# Side-chain replacements in a minibinder against acylphosphatase

The starting design was a 92-residue minibinder modelled with two helices lying against a bacterial acylphosphatase.

Target sequence: MPIEHYKITVKGRVQGVFFRASTQKKASQLAVKGAVKNTPAGDVEIIATGEKKALQKFIQWCHKGPLAAKVTEVIVEPFTGSVDHTSFIIIKH

Starting design: DDGDSPQEKLGRLFLELSMKLLKKLKKRSLRAYRRAKRILKRILFRIARMKAAGKTKRQIVRWLARALRREFRGFSRRTRRRVRRMIRRLQQ

Predicted structure:
Amino acid sequence: MPIEHYKITVKGRVQGVFFRASTQKKASQLAVKGAVKNTPAGDVEIIATGEKKALQKFIQWCHKGPLAAKVTEVIVEPFTGSVDHTSFIIIKH
Amino acid sequence: DDGDSPQEKLGRLFLELSMKLLKKLKKRSLRAYRRAKRILKRILFRIARMKAAGKTKRQIVRWLARALRREFRGFSRRTRRRVRRMIRRLQQ
């Protein structure tokens, strides 16, 4: 099964609504590895690694987010950087 | 780390319990589901704001228990019973 790597940028009212914790839970359910962080611009940025079908479901979830989030845009780009995630982590800044 | 604070843990628990309640309501009444969803979304946002404002877990739980009782007063007896169980879980 092909493993793919994406950078996902989630825009909207997405910080301060438990988005990162919800992302980690969803990623674990789908066996998606990577990391999530809040950005200074107010977005949520995700590096996600997994099987193509799992990533498609994961990205579909990102368009919706957790209960209190209001997602306005999801930007998905192939990620070409170094990937060495064994789990899905939250990056604190 | 956001994941380690008592307030963050409370918010995550509330979100989890809210999704369980909504799943049960959706099976029985789409109207009750939609109404409860609007209420729970407002409450979750307020929890996040109280956390950002430096409120303690105890302060947030006290407010949350009152808000849940108030907002669900007009729901069915079954729903109110489920909300009371949520409150007990959140107070632990």
């Amino acid at each position: 099964m092909p493993i793919e790597h994406y950078k996902i940028t989630v825009k909207g009212r997405v910080q301060g609504v438990f988005f990162r914790a919800s992302t980690q839970k969803k990623a674990s359910q789908l066996a998606v590895k990577g990391a999530v962080k809040n950005t200074p611009a107010g977005d949520v940025e995700i590096i996600a690694t997994g099987e193509k079908k799992a990533l498609q479901k994961f990205i579909q979830w990102c368009h919706k987010g957790p209960l209190a989030a209001k997602v306005t845009e999801v930007i998905v780009e192939p990620f070409t950087g170094s990937v060495d995630h064994t789990s899905f982590i939250i990056i604190k800044h | 780390d956001d994941g380690d604070s008592p307030q963050e843990k409370l918010g995550r628990l509330f979100l989890e319990l809210s999704m369980k309640l909504l799943k049960k309501l959706k099976k029985r009444s789409l109207r009750a589901y939609r109404r409860a969803k609007r209420i729970l979304k407002r409450i979750l946002f307020r929890i996040a704001r109280m956390k950002a404002a430096g409120k303690t877990k105890r302060q947030i739980v006290r407010w949350l228990a009152r808000a849940l009782r108030r907002e669900f007063r007009g729901f069915s007896r079954r729903t109110r019973r489920r909300v009371r169980r949520m409150i007990r879980r959140l107070q632990q």

On the binder's first helix, Glu8, Arg12 and Leu15 rested against the target's Phe18, Ala21 and Leu67, respectively. On its second, Lys37, Lys41, Leu44 and Ala48 covered the target loops bearing Phe18, Leu67 and Ala68, while Phe45 reached the target's Arg13 on a strand.

All structures and changes in binding described here were computed, not measured. Each round made one replacement in the running best, and only predicted improvements were carried forward.

## Round 1: Lys37Leu

Lys37, on the binder's second helix, lay against the target's Leu67. The predicted effect of leucine, judged against the starting design, was a reduction in binding. The variant could not be placed reliably on the target, leaving the cause unclear.

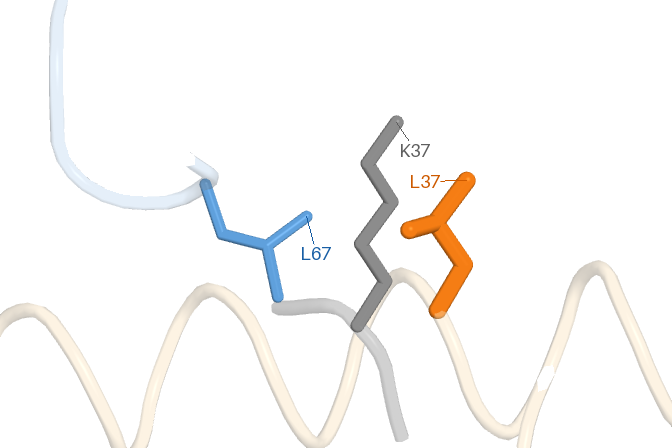
Lys37Leu is shown with the old side chain in gray, the new one in orange and the target's Leu67 in blue. The close-ups each come from a single predicted structure, whose polar contacts are dashed; the text follows the consensus of the predictions, so the two can differ.

## Round 2: Arg12Met

Arg12, on the binder's first helix, touched the target's Ala21. Given methionine, the binder was expected to bind better, and this became the running best. Met12 met both Ala21 and Ser22 of the target, suggesting that a flexible, uncharged chain suited that helical surface.

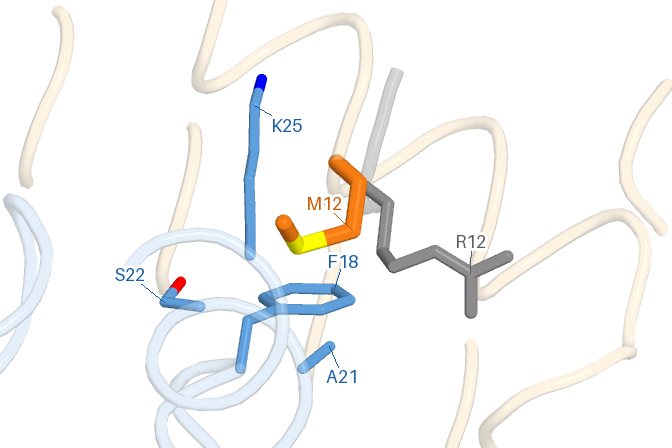
Arg12Met is shown with the target's Phe18, Ala21, Ser22 and Lys25.

## Round 3: Asp1Glu

Asp1, in the binder's opening loop, grazed the target's Lys92. The prediction placed glutamate level with the running best. Glu1 formed a salt bridge with the target's Arg20 and hydrogen bonds with its Gly16, Arg20 and Asn38. Such bonds at an exposed chain end may only repay the cost of displacing water and restricting motion.

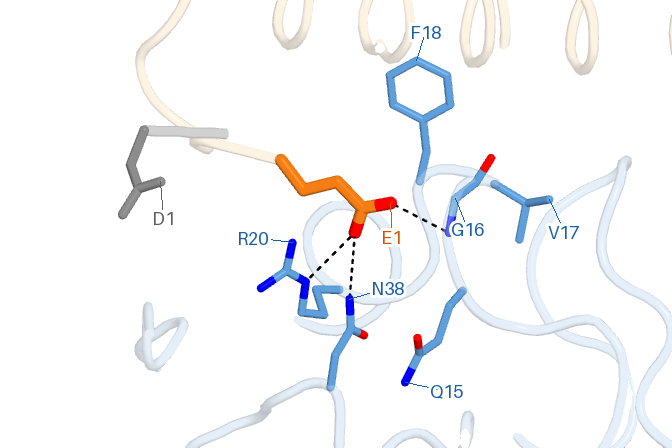
Asp1Glu is shown near the target's Gly16, Arg20 and Asn38, with the old binder laid onto the new pose.

## Round 4: Leu44Tyr

Leu44, on the binder's second helix, sat against the target's Phe18 and Ala68. Carrying tyrosine, the binder was predicted to attach far less firmly. No dependable arrangement of the complex emerged, perhaps because the ring was too large for the space between the target's loops.

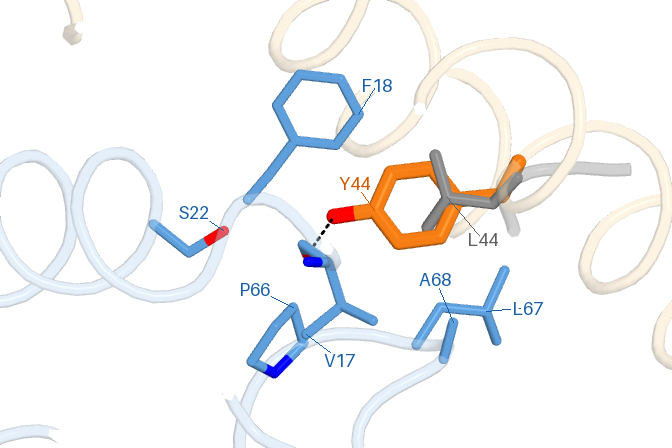
Leu44Tyr is shown with the target's Val17, Phe18, Leu67 and Ala68.

## Round 5: Met12Ala

The binder's Met12 contacted the target's Ala21 and Ser22. The computed effect of alanine was weaker binding. Ala12 only brushed the target's Phe18 and Ala21, and the binder's Met19 lost contact with the target's Leu67. A methyl group was probably too short to span the gap.

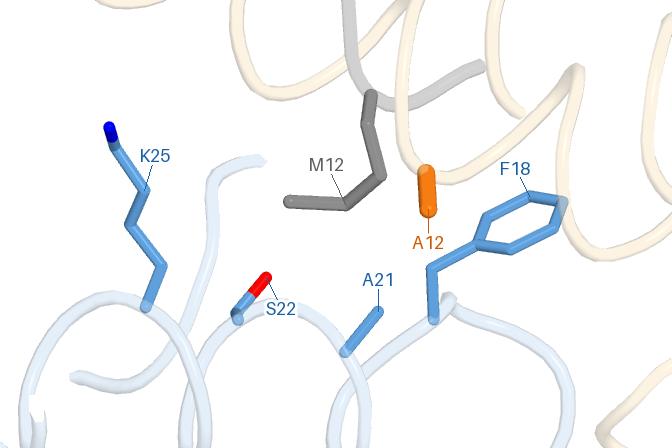
Met12Ala is shown with the target's Phe18, Ala21, Ser22 and Lys25.

## Round 6: Phe45Arg

In the running best, Phe45 on the second helix leaned on the target's Val17. With arginine there, the binder was predicted to bind better, and the replacement was kept. Arg45 lay against the target's Arg13 despite their like charges. Arginines can stack, and they tolerate water better than phenylalanine does, but the contacts did not settle the reason.

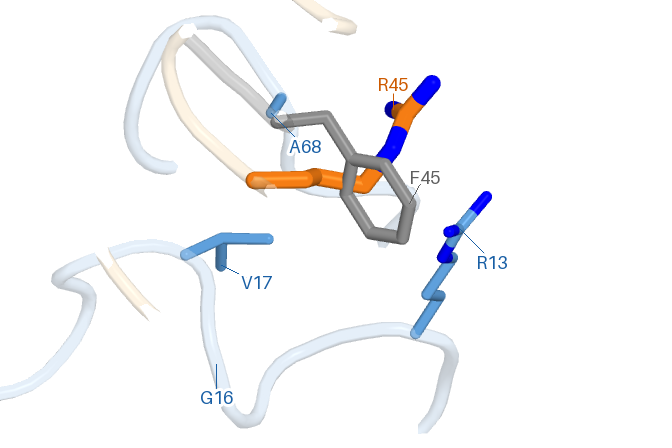
Phe45Arg is shown with the target's Arg13, Gly16, Val17 and Ala68.

## Round 7: Glu16Pro

Glu16, on the binder's first helix, just reached the target's Lys25. Modelling placed proline below the running best. That faint contact remained, but the binder's Leu15 shifted from the target's Leu67 to Pro66, and the binder's Asp1 lost a salt bridge with the target's Arg20. Proline lacks a backbone amide hydrogen and probably distorted the helix.

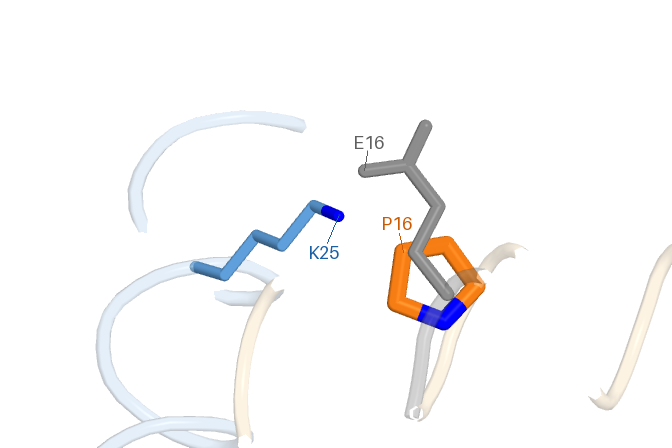
Glu16Pro is shown with the target's Lys25.

## Round 8: Met12Leu

The binder's Met12 now spanned the target's Phe18, Ala21 and Ser22. Carrying leucine, the binder was expected to hold less firmly. Leu12 retained only Ala21, although the binder's Leu15 gained the target's Pro66. The branched chain apparently lacked methionine's reach, so nonpolar character alone seemed insufficient.

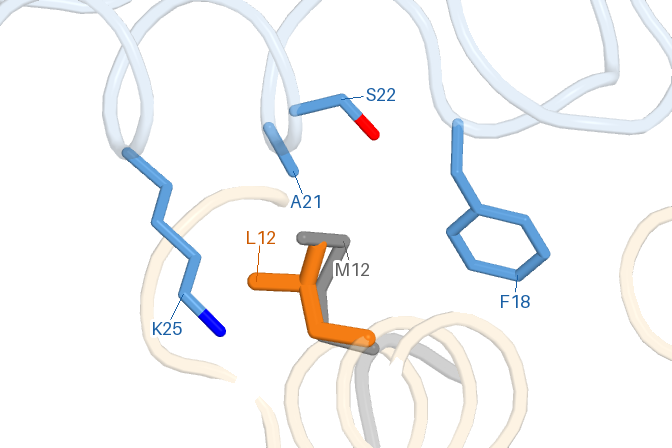
Met12Leu is shown with the target's Phe18, Ala21, Ser22 and Lys25.

## Round 9: Glu8Thr

Glu8, on the binder's first helix, rested on the target's Phe18. The predicted effect of threonine was an improvement, giving a new running best. Thr8 only skimmed the target's Phe18 and Ala21. The binder's Met12 moved from the target's Phe18 to Lys25, and the binder's Leu15 gained the target's Pro66. Removing a charge beside the ring may have helped, as may this repacking.

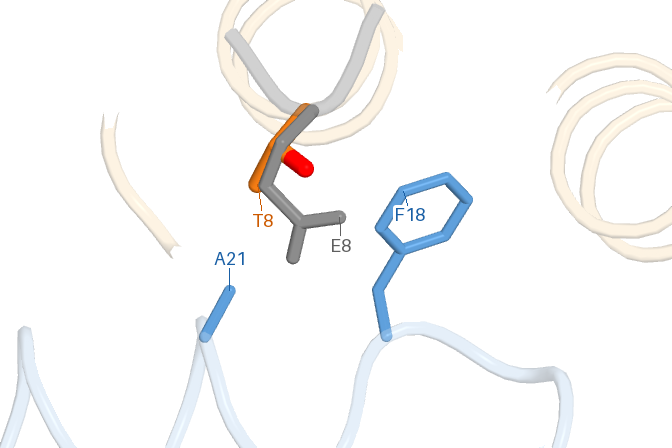
Glu8Thr is shown with the target's Phe18 and Ala21.

## Round 10: Gly11Asp

Gly11, on the binder's first helix, made only glancing contact with the target's Phe18. Given aspartate, the binder was predicted to bind far worse. Its position on the target became uncertain, plausibly because a charged side chain had entered a space with little room.

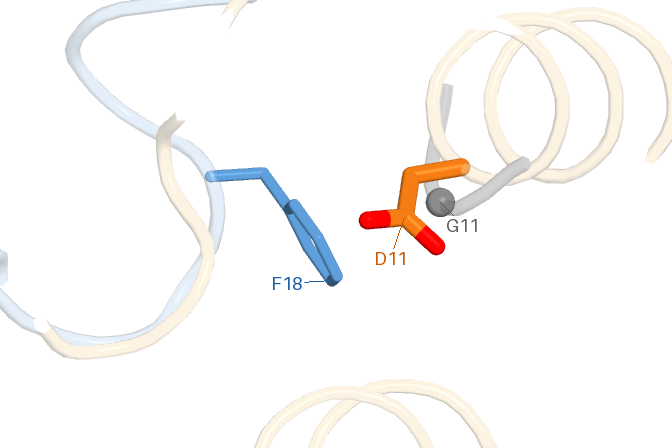
Gly11Asp is shown with the target's Phe18.

## Round 11: Leu22Phe

Leu22, on the binder's first helix, touched the target's Leu67. The calculation ranked phenylalanine below the running best. Phe22 touched the same residue, so the contacts did not explain the loss.

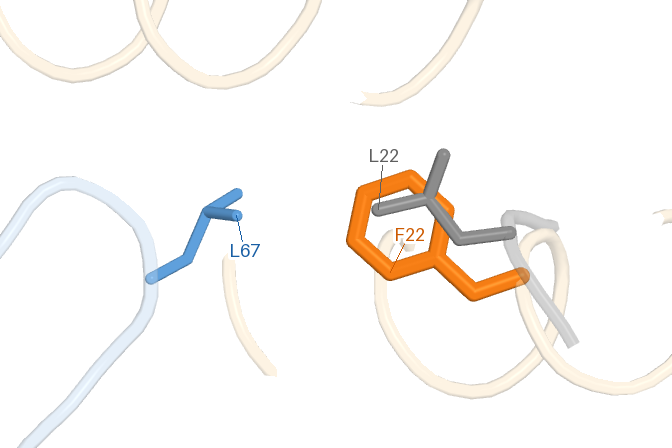
Leu22Phe is shown with the target's Leu67.

## Round 12: Gly11Ile

The binder's Gly11 lay just within reach of the target's Phe18. Carrying isoleucine, the binder was modelled as attaching much less firmly. Ile11 pressed on Phe18, and gains elsewhere included a salt bridge from the binder's Glu16 to the target's Lys25. However, the binder's Leu15, Leu22 and Leu44 lost the target's Pro66, Leu67 and Phe18, respectively. The added bulk probably shifted the helices from their seat.

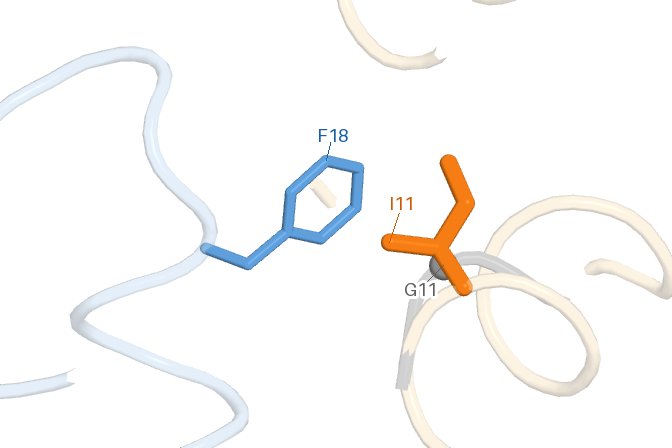
Gly11Ile is shown with the target's Phe18.

## Round 13: Gly11Met

Methionine next replaced the binder's Gly11 beside the target's Phe18. The computed effect was a large reduction in binding. The binder's Met11 and Lys51 met Phe18, and the same salt bridge formed, but its Lys41, Leu44 and Arg45 lost the target's Ala68, Phe18 and Arg13, respectively. Charged, branched and flexible chains had all fared badly, suggesting that glycine's value was the space it left.

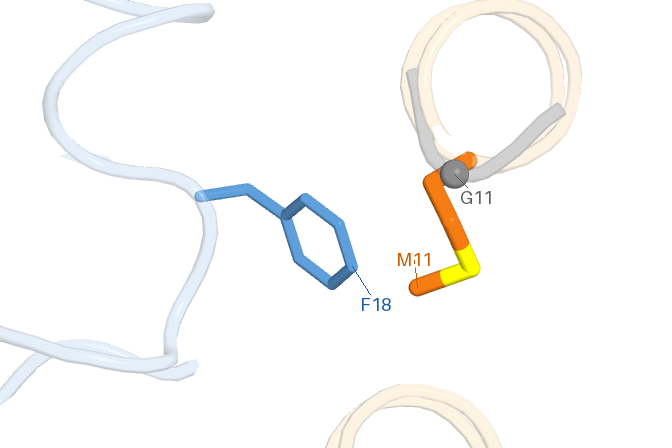
Gly11Met is shown with the target's Phe18.

## Round 14: Leu44Val

The binder's Leu44 at this stage rested on the target's Phe18. Given valine, the binder was expected to bind better, and the replacement was carried forward. Val44 contacted the target's Val17, Phe18 and Ala68. The smaller side chain probably let the helix settle more closely against both loops.

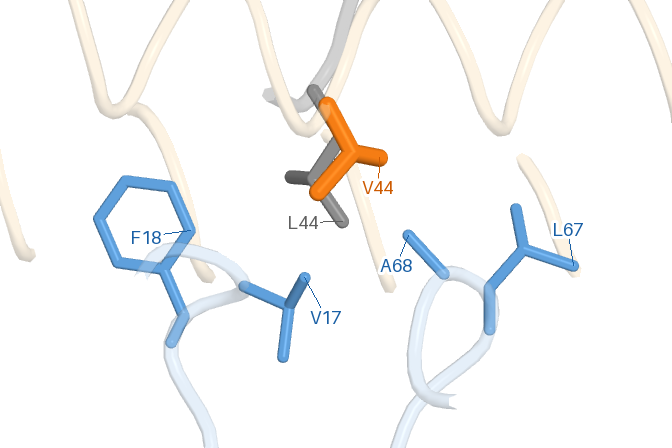
Leu44Val is shown with the target's Val17, Phe18, Leu67 and Ala68.

## Round 15: Glu16His

The binder's Glu16 still only grazed the target's Lys25. The prediction put histidine level with the running best. His16 made no lasting target contact, supporting the inference that proline had acted through the backbone and not through loss of charge.

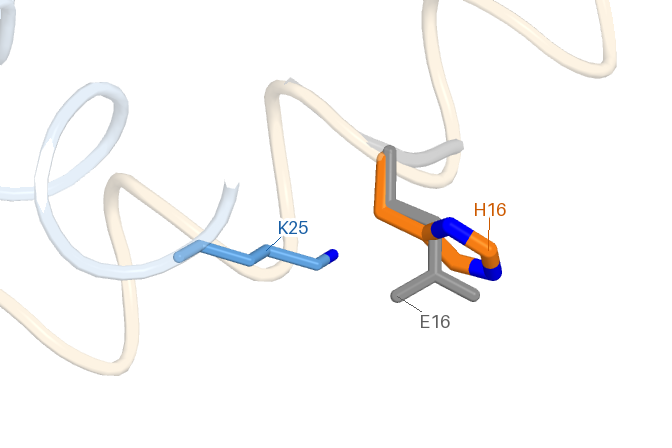
Glu16His is shown with the target's Lys25.

## Round 16: Asp2Gln

Asp2, in the binder's opening loop, lay against the target's Lys92 and formed a salt bridge with it. Carrying glutamine, the binder was predicted to attach about as firmly. Gln2 kept the contact without the bridge, suggesting that this charge pair contributed little.

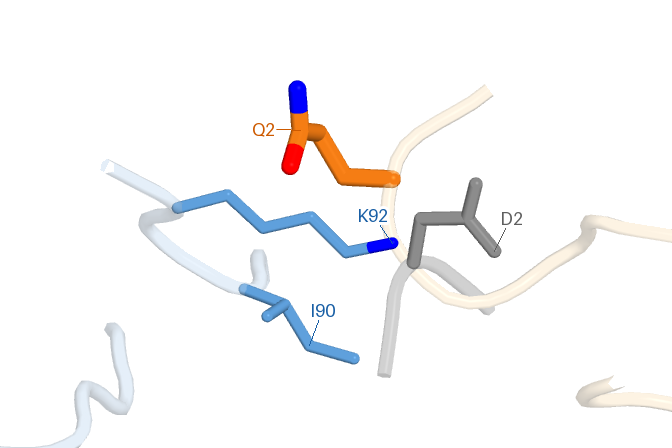
Asp2Gln is shown with the target's Ile90 and Lys92.

## Round 17: Lys37Glu

The binder's Lys37 still leaned on the target's Leu67. The modelled effect of glutamate on binding was roughly neutral. Glu37 scarcely reached Leu67, so neither close contact nor positive charge seemed essential. Given leucine's result in an earlier background, the position may simply prefer a polar residue.

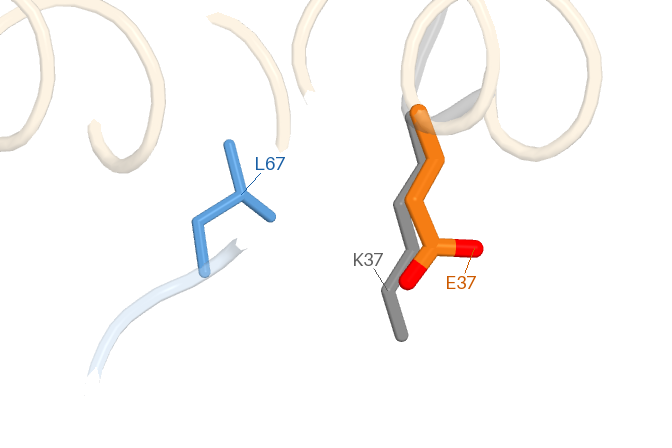
Lys37Glu is shown with the target's Leu67.

## Round 18: Val44Tyr

The binder's Val44 sat among the target's Val17, Phe18 and Ala68. Given tyrosine, the binder was predicted to bind far worse. Tyr44 hydrogen-bonded to the backbone of the target's Val17 and touched its Phe18, Leu67 and Ala68. The binder's Thr8 and Lys51 also gained Phe18, but its Leu22, Arg45 and Ala48 lost the target's Leu67, Arg13 and Gly16, respectively. The ring probably made its own contacts at the expense of the wider fit.

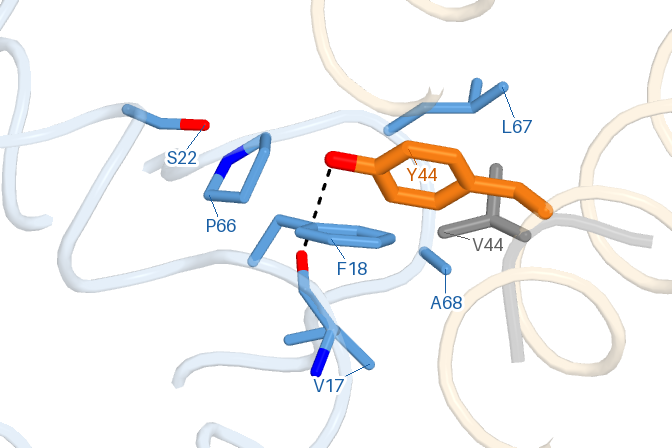
Val44Tyr is shown with the target's Val17, Phe18, Leu67 and Ala68.

## The final design and the target's preferences

The best design of the series combined Glu8Thr, Arg12Met, Leu44Val and Phe45Arg. It was predicted to bind far better than the start, and its interface was modelled with confidence.

Final design: DDGDSPQTKLGMLFLELSMKLLKKLKKRSLRAYRRAKRILKRIVRRIARMKAAGKTKRQIVRWLARALRREFRGFSRRTRRRVRRMIRRLQQ

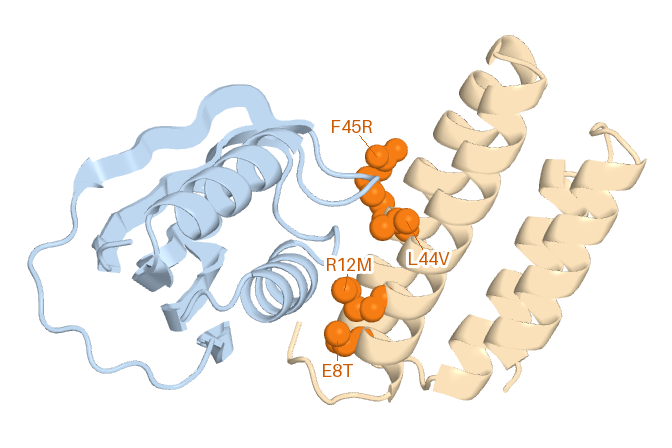
The final complex is shown with the target in pale blue, the binder in pale orange and the side chains that differ from the start as orange spheres.

Two largely nonpolar patches carried the modelled interface. The binder's Val44, Ile47 and Ala48 gathered around the target's Phe18, while the binder's Leu15, Met19, Leu22, Lys37 and Lys41 surrounded the target's Leu67.

On the binder, the predictions favored compact valine at 44, long and flexible methionine at 12, small uncharged threonine at 8, arginine at 45 and glycine at 11. They were largely indifferent to the polar exchanges tried at 1, 2, 16 and 37. They disfavored proline at 16, phenylalanine at 22 and leucine at 37, and most strongly disfavored added bulk at 11 or 44, beside the target's Phe18, even when it brought new contacts.